# Variants of a minibinder against pyrimidine/purine nucleoside phosphorylase 1

The target was pyrimidine/purine nucleoside phosphorylase 1.

Target sequence: MTAAQFTNVTVNAQATISYDGRCSSHTIMFEDGRHKTLGVILPCDNLVEHYHFSTNTSERIEITGGECEVKINGEEAFSYYRAGQSFVVEGNSGFNLRTEEIVQYICHLEG

Starting binder sequence: NSPTVRLDGEQLREFVDFQLATARSRTEQGLYLSDDPDAKAHRRRKLAAYFEREGFSETMEPLLEAAIQ

Computed backbone of the complex, before any changes:
Amino acid sequence: MTAAQFTNVTVNAQATISYDGRCSSHTIMFEDGRHKTLGVILPCDNLVEHYHFSTNTSERIEITGGECEVKINGEEAFSYYRAGQSFVVEGNSGFNLRTEEIVQYICHLEG
Amino acid sequence: NSPTVRLDGEQLREFVDFQLATARSRTEQGLYLSDDPDAKAHRRRKLAAYFEREGFSETMEPLLEAAIQ
């Protein structure tokens, strides 16, 4: 993600926080009404070995910083993702994510 | 009611830096969220000091206020 791709957005100042602050995100809204989520995930540790995220609608998760492993519900194993890569999770599903560094992402709501 | 902030492209880049700074601050300073009032006050003081050190603009102030509630 680069700033050149986004102009004049409205950001919800209240973050969505989970896992005792380890995961946080803000909703951003574009002038045309599209919503995206910009999020940060802190490294896993002995207390939290992975994060689980649920989906209501289909989402495309684009990693914009760091590296992580992701296992989508129903898949056999974790796959590796780094900045510039993305994956799609169907609605009414979810994925597990684990990482040893700070991960930044954009959630694109596909509907 | 959740307040909103309108940002242009340069301010959005600053917002991304703000997200990184708060994540690093939490990792470095142990500023995990808690509803305990003393924890909130401590978190406010430390996070505000960190943001002043980083030199974020006043545009980020509503985000700072939201982050420490």

All structures and effects on binding described here were computed, not measured.

1. Leu20Gln changed a leucine in the binder's first helix that lay against target Gln104. The predicted effect was that binding became neither stronger nor weaker, and the starting design remained the incumbent. Glutamine kept the contact and added a hydrogen bond, which may only have repaid the cost of shedding water.

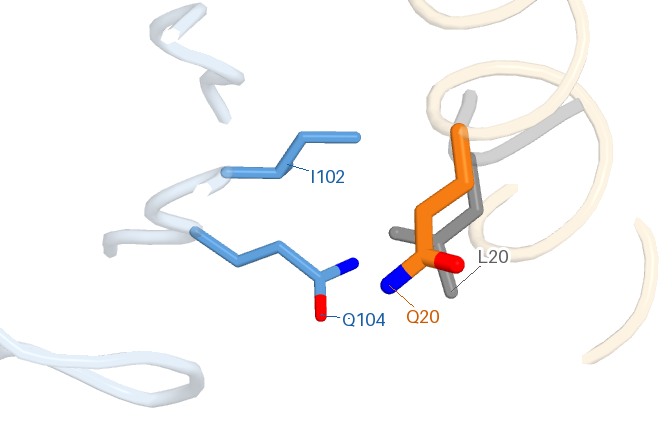
Leu20Gln near target Ile102 and Gln104, with the old side chain gray, the new one orange and target residues blue. Dashes in these pictures mark polar contacts in a single prediction; the discussion ignores those that don't recur across predictions.

2. Val5Asp altered the binder's strand where it made a backbone hydrogen bond with target Val11. Of the two designs, the incumbent was the better predicted binder. Aspartate lost that bond and only grazed the target, probably because it is charged and poorly suited to strands.

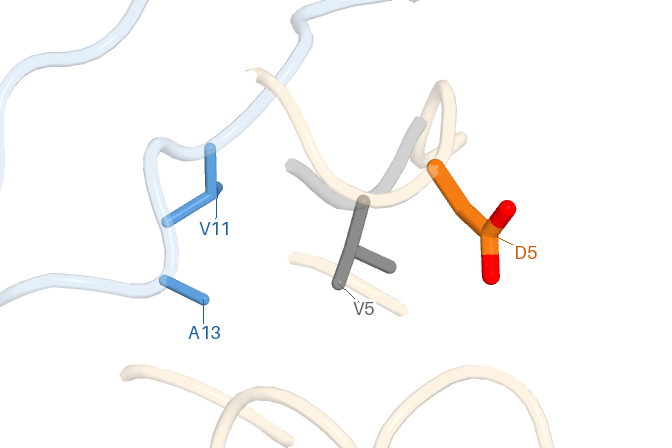
Val5Asp with target Val11 and Ala13.

3. Thr4Asn replaced a strand residue touching target Thr10 and Val11. The mutant was predicted to hold on more loosely than the incumbent. Asparagine kept only the Thr10 contact, and packing shifted elsewhere. Threonine's branched side chain may have better supported the extended backbone.

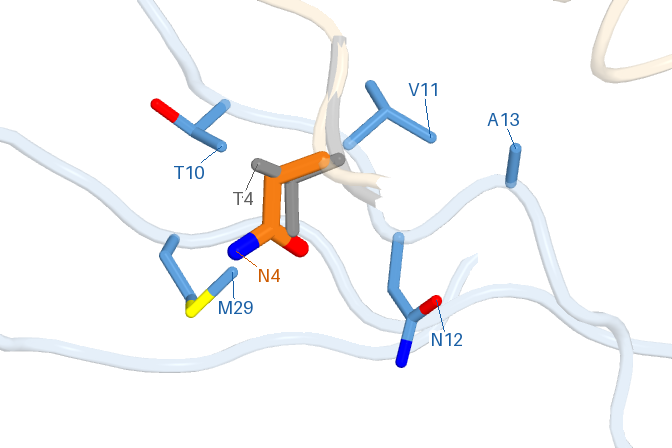
Thr4Asn with target Thr10, Val11, Asn12 and Ala13.

4. Arg26Gly removed a first-helix side chain hydrogen-bonded to target Ser24. Predicted binding stayed about the same. Glycine made no lasting contact, suggesting that arginine had contributed little on balance.

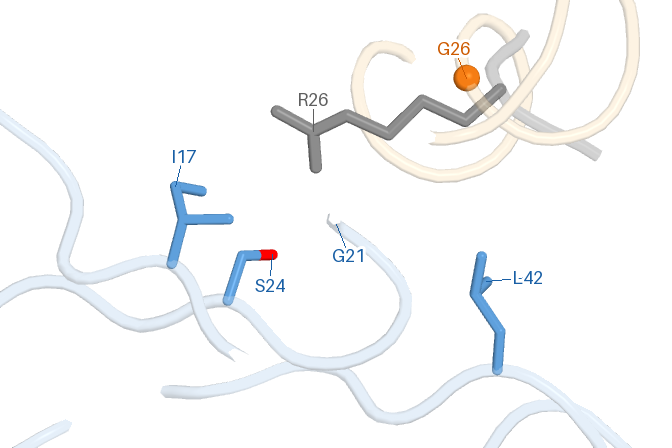
Arg26Gly with target Ile17, Gly21, Ser24 and Leu42.

5. Leu63Phe enlarged a third-helix residue resting on target Ala13. The better predicted binder was the mutant, which became the incumbent. The ring reached target Val11 and His26 as well as Ala13, and binder Ala66 gained contact with target Gln14. Burial of more nonpolar surface probably explained the gain.

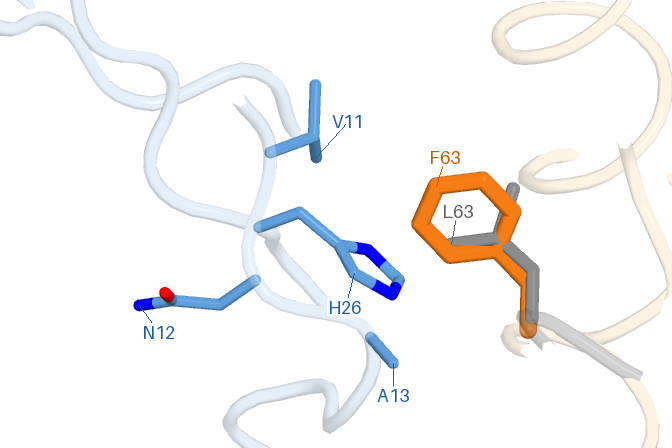
Leu63Phe with target Val11, Asn12, Ala13 and His26.

6. Arg13Phe replaced a first-helix arginine that brushed target Ala3 and Ala4. The mutant was expected to hold on about as tightly as the incumbent, which was kept. Phenylalanine merely skimmed target Met1, apparently finding nowhere to bury its ring.

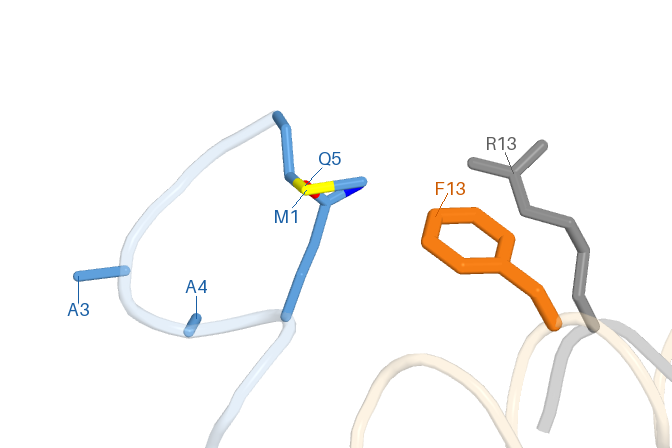
Arg13Phe with target Met1, Ala3, Ala4 and Gln5.

7. Ala23Phe enlarged a first-helix residue seated against target Val40. The predicted effect was weaker binding. The ring touched target Arg22 through Ser24 and Val40 through Leu42, but binder Tyr32 lost contact with target Arg22. Despite its wider reach, phenylalanine may have crowded a site that alanine already fitted.

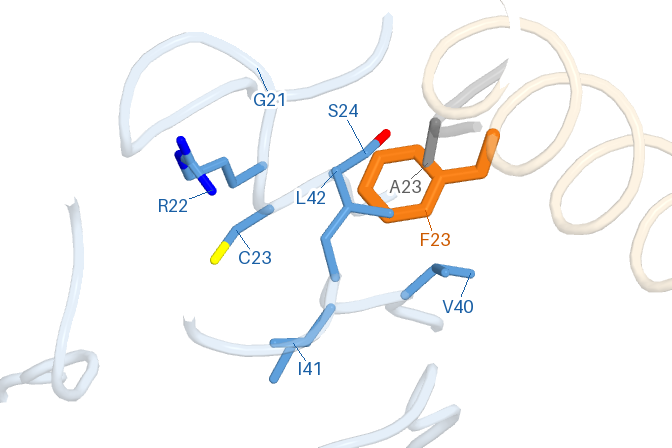
Ala23Phe with target Gly21 through Ser24 and Val40 through Leu42.

8. Leu7Tyr changed a strand residue that made backbone hydrogen bonds with target Asn8 and Val9 and leaned on Val11. The incumbent was by far the better predicted binder. The mutant could not be placed reliably on the target, so no contacts were available to explain the loss. The larger, more polar side chain may not have fitted.

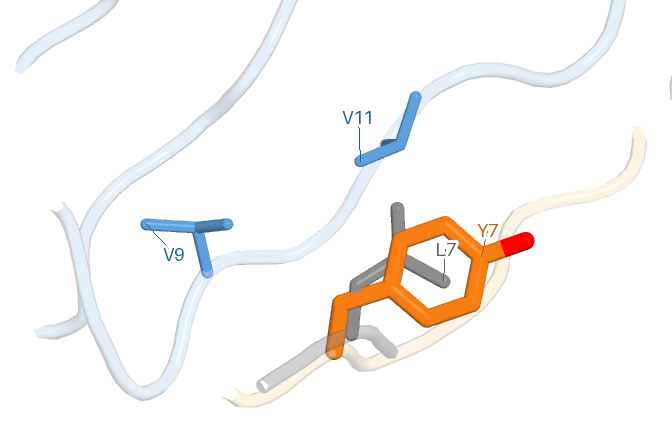
Leu7Tyr with target Val9 and Val11.

9. Tyr32Arg replaced a loop residue lying against target Asp20 and Arg22. The mutant's modelled hold was about as tight as the incumbent's, and the edit was dropped. Arginine formed a salt bridge with target Asp45 and touched Leu47, but repulsion from the nearby target Arg22 may have cancelled any benefit.

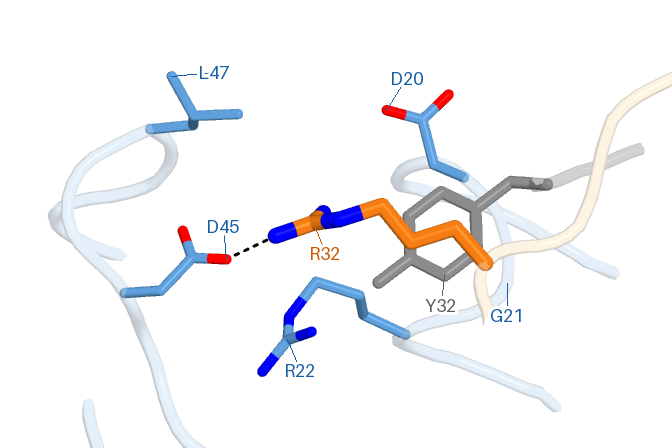
Tyr32Arg with target Asp20, Arg22, Asp45 and Leu47.

10. Leu12Phe altered a first-helix residue touching target Phe6 and Val9. The computed effect was stronger binding, and the edit joined Leu63Phe in the incumbent. The ring kept both contacts and added target Ala4, Gln5 and Leu38, while binder Gly9 gained a backbone hydrogen bond to target Gln5. Phenylalanine presumably filled this largely nonpolar site more completely.

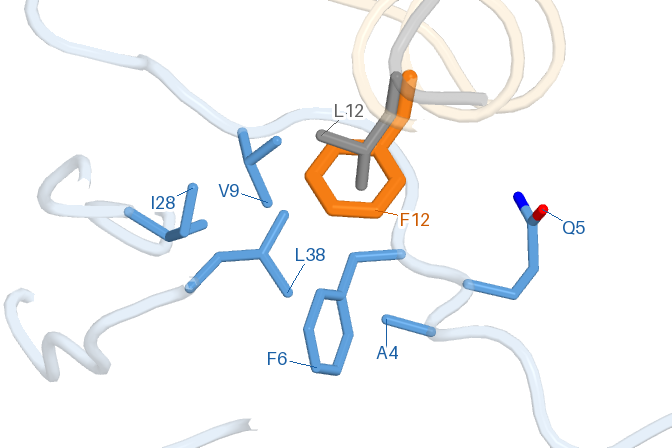
Leu12Phe with target Ala4, Gln5, Phe6, Val9 and Leu38.

11. Arg6Asp reversed the charge of a strand residue that touched target Asn8 and formed a salt bridge with Glu31. Neither design was the better predicted binder, so the incumbent stayed. Aspartate instead hydrogen-bonded to target Thr10. Either this compensated or the salt bridge had been worth little.

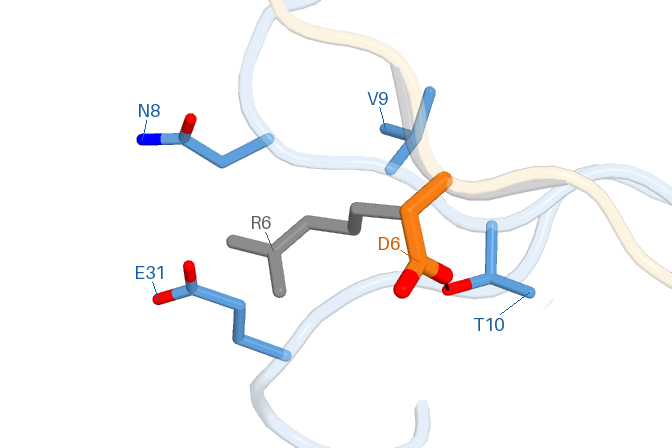
Arg6Asp with target Asn8, Val9, Thr10 and Glu31.

12. Phe63Trp enlarged the third-helix ring that met target Val11, Ala13 and His26. The mutant was predicted to hold on more loosely than the incumbent. Tryptophan kept those contacts and hydrogen-bonded to the backbone of target Asn12 and Ala13, but binder Phe15 and Gln19 both lost contact with target Leu38. Its bulk may have pushed the first helix out of position.

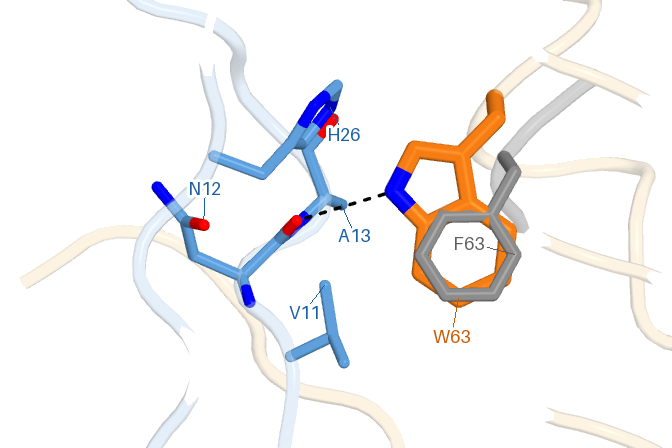
Phe63Trp with target Val11, Asn12, Ala13 and His26.

13. Arg6Lys kept the positive charge at the strand position that engaged target Asn8 and Glu31. Computed binding was neither stronger nor weaker, and arginine was retained. Lysine made no salt bridge and only grazed target Val9 and Thr10. Together with Arg6Asp, this suggested that the bridge was dispensable.

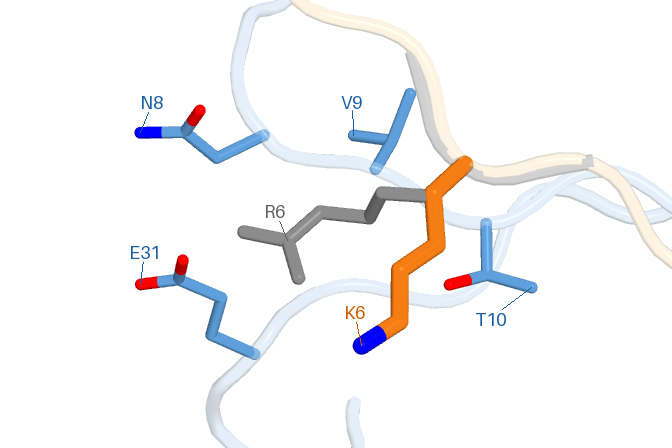
Arg6Lys with target Asn8, Val9, Thr10 and Glu31.

14. Phe63Leu restored the starting residue where the third-helix ring touched target Val11, Ala13 and His26. Of the two, the incumbent was predicted to bind better. Leucine reached only Ala13, and binder Phe12 lost contact with target Leu38. Leucine thus seemed too small for this site, and tryptophan too large.

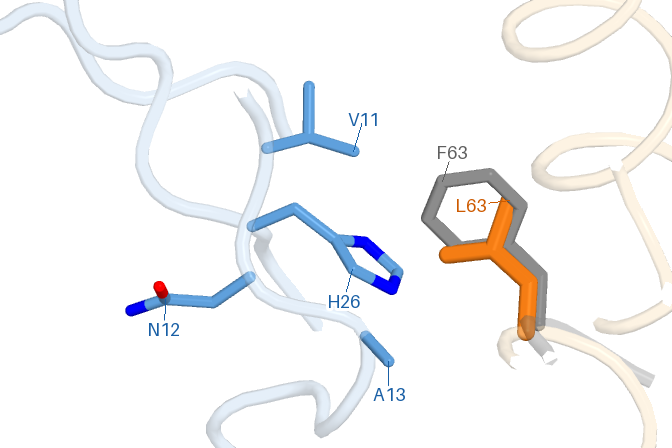
Phe63Leu with target Val11, Asn12, Ala13 and His26.

15. Phe12His exchanged the first-helix ring contacting target Ala4, Gln5, Phe6, Val9 and Leu38. The mutant was expected to hold on far more loosely than the incumbent. Histidine hydrogen-bonded to the backbone of target Ala4 and Phe6 but packed only against Phe6, and binder Arg6 and Gly9 also lost interactions. Polar bonds apparently could not replace nonpolar burial here.

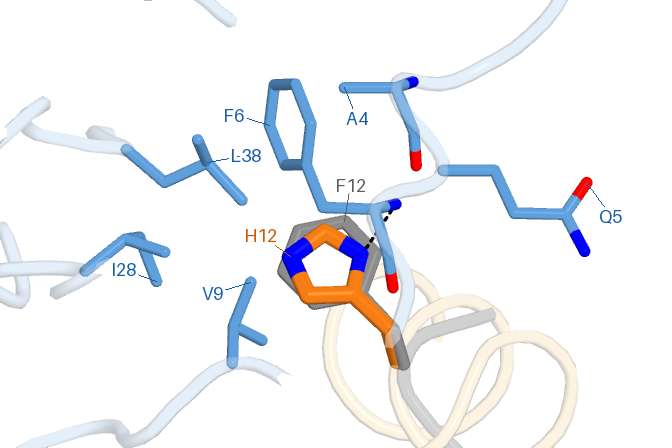
Phe12His with target Ala4, Gln5, Phe6, Val9 and Leu38.

16. Arg26Val replaced a first-helix arginine that by now only skirted target Gly21, Ser24 and Leu42. The predicted effect was much stronger binding, and the mutant became the incumbent. Valine settled against target Leu42, which binder Tyr32 ceased to touch. Because glycine had not helped, albeit in an earlier incumbent, the gain probably came from nonpolar packing more than from removing arginine.

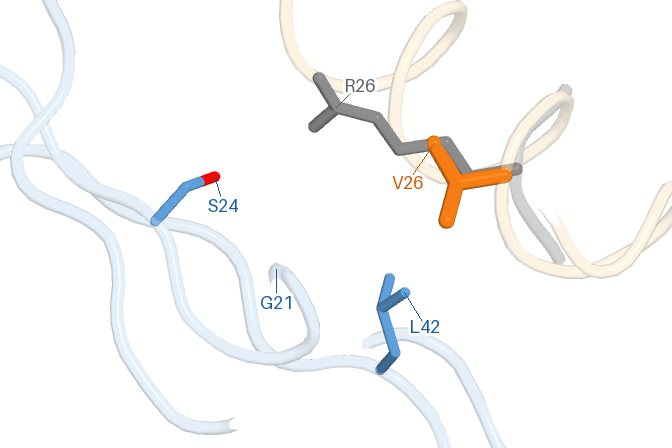
Arg26Val with target Gly21, Ser24 and Leu42.

17. Phe15Gln changed a first-helix residue lying across target Val11, His26 and Leu38. The better predicted binder, by a wide margin, was the incumbent. Glutamine scarcely reached the target, binder Gln19 lost its hydrogen bonds to target His26 and Leu38, and binder Ala23 parted from target Val40. The ring had probably both buried nonpolar surface and positioned the helix.

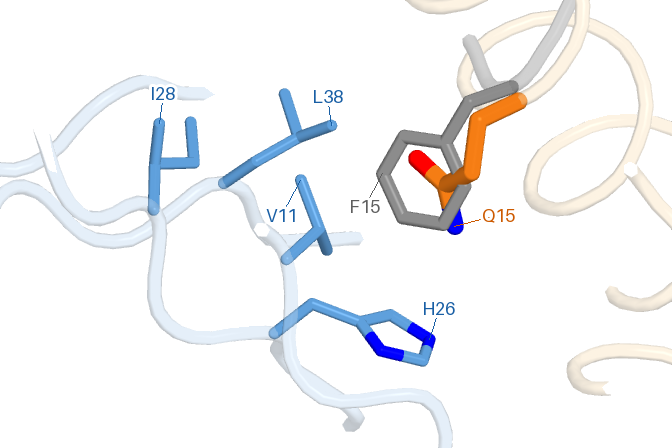
Phe15Gln with target Val11, His26, Ile28 and Leu38.

18. Gly9Tyr added a side chain where the backbone of the first helix hydrogen-bonded to target Gln5 and Thr7. The mutant was predicted to hold on about as tightly as the incumbent, so glycine stayed. Tyrosine lay against both target residues and still hydrogen-bonded to each. The added packing may have been too exposed to matter.

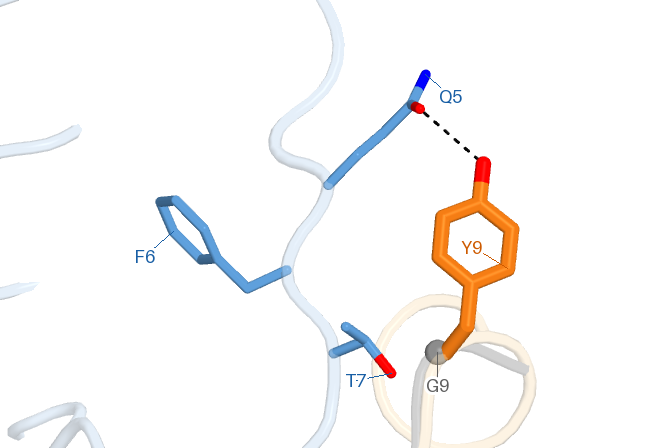
Gly9Tyr with target Gln5, Phe6 and Thr7.

19. Pro3Val altered a loop residue that touched target Ala13 and shared a backbone hydrogen bond with it. The expected effect was little change in binding, and the incumbent was retained. Valine preserved both interactions, which evidently did not require proline.

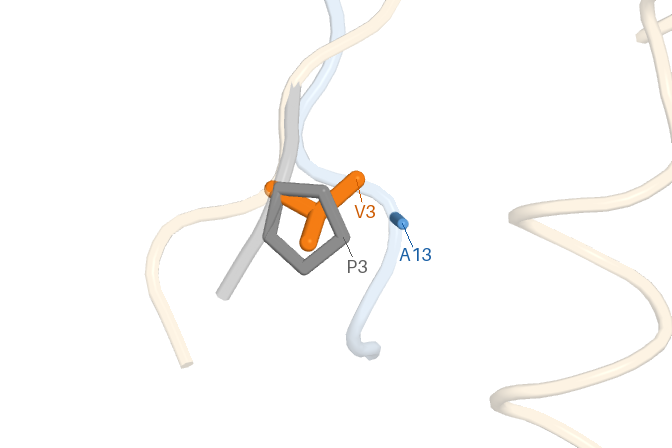
Pro3Val with target Ala13.

The best design overall was Leu12Phe/Arg26Val/Leu63Phe. Its interface was modelled with confidence, and it was predicted to bind far more strongly than the starting design.

Final binder sequence: NSPTVRLDGEQFREFVDFQLATARSVTEQGLYLSDDPDAKAHRRRKLAAYFEREGFSETMEPFLEAAIQ

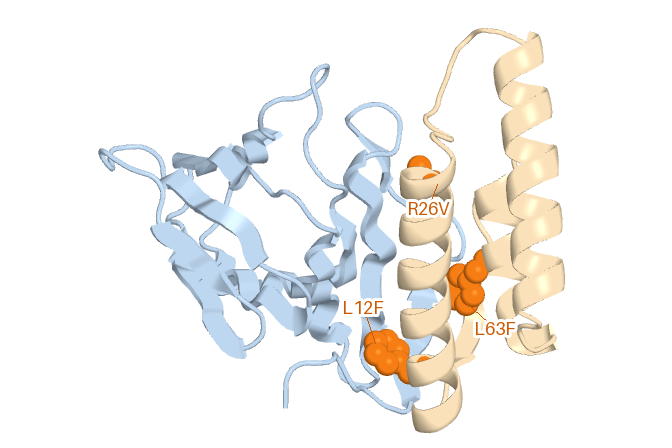
The final complex, with the target pale blue, the binder pale orange and the side chains of Leu12Phe/Arg26Val/Leu63Phe as orange spheres.

The predictions favored a binder whose strand paired with the target backbone from Asn8 to Val11, with branched, strand-forming residues at binder positions 4 and 5 and leucine at 7. They also favored phenylalanines at binder positions 12, 15 and 63, which together covered target Phe6, Val9, Val11, Ala13, His26 and Leu38. Farther along the first helix, binder Gln19 supplied hydrogen bonds, though it was never varied. Compact nonpolar residues were preferred beyond it, with binder Ala23 against target Val40 and binder Val26 against target Leu42.

The substitutions tried at binder positions 3, 6, 9, 13, 20 and 32 made little predicted difference, even when they formed new hydrogen bonds or a salt bridge. The predictions disfavored disturbing the binder's strand with Asn4 or Asp5, replacing its nonpolar rings with His12 or Gln15, and adding excess bulk with Tyr7, Phe23 or Trp63.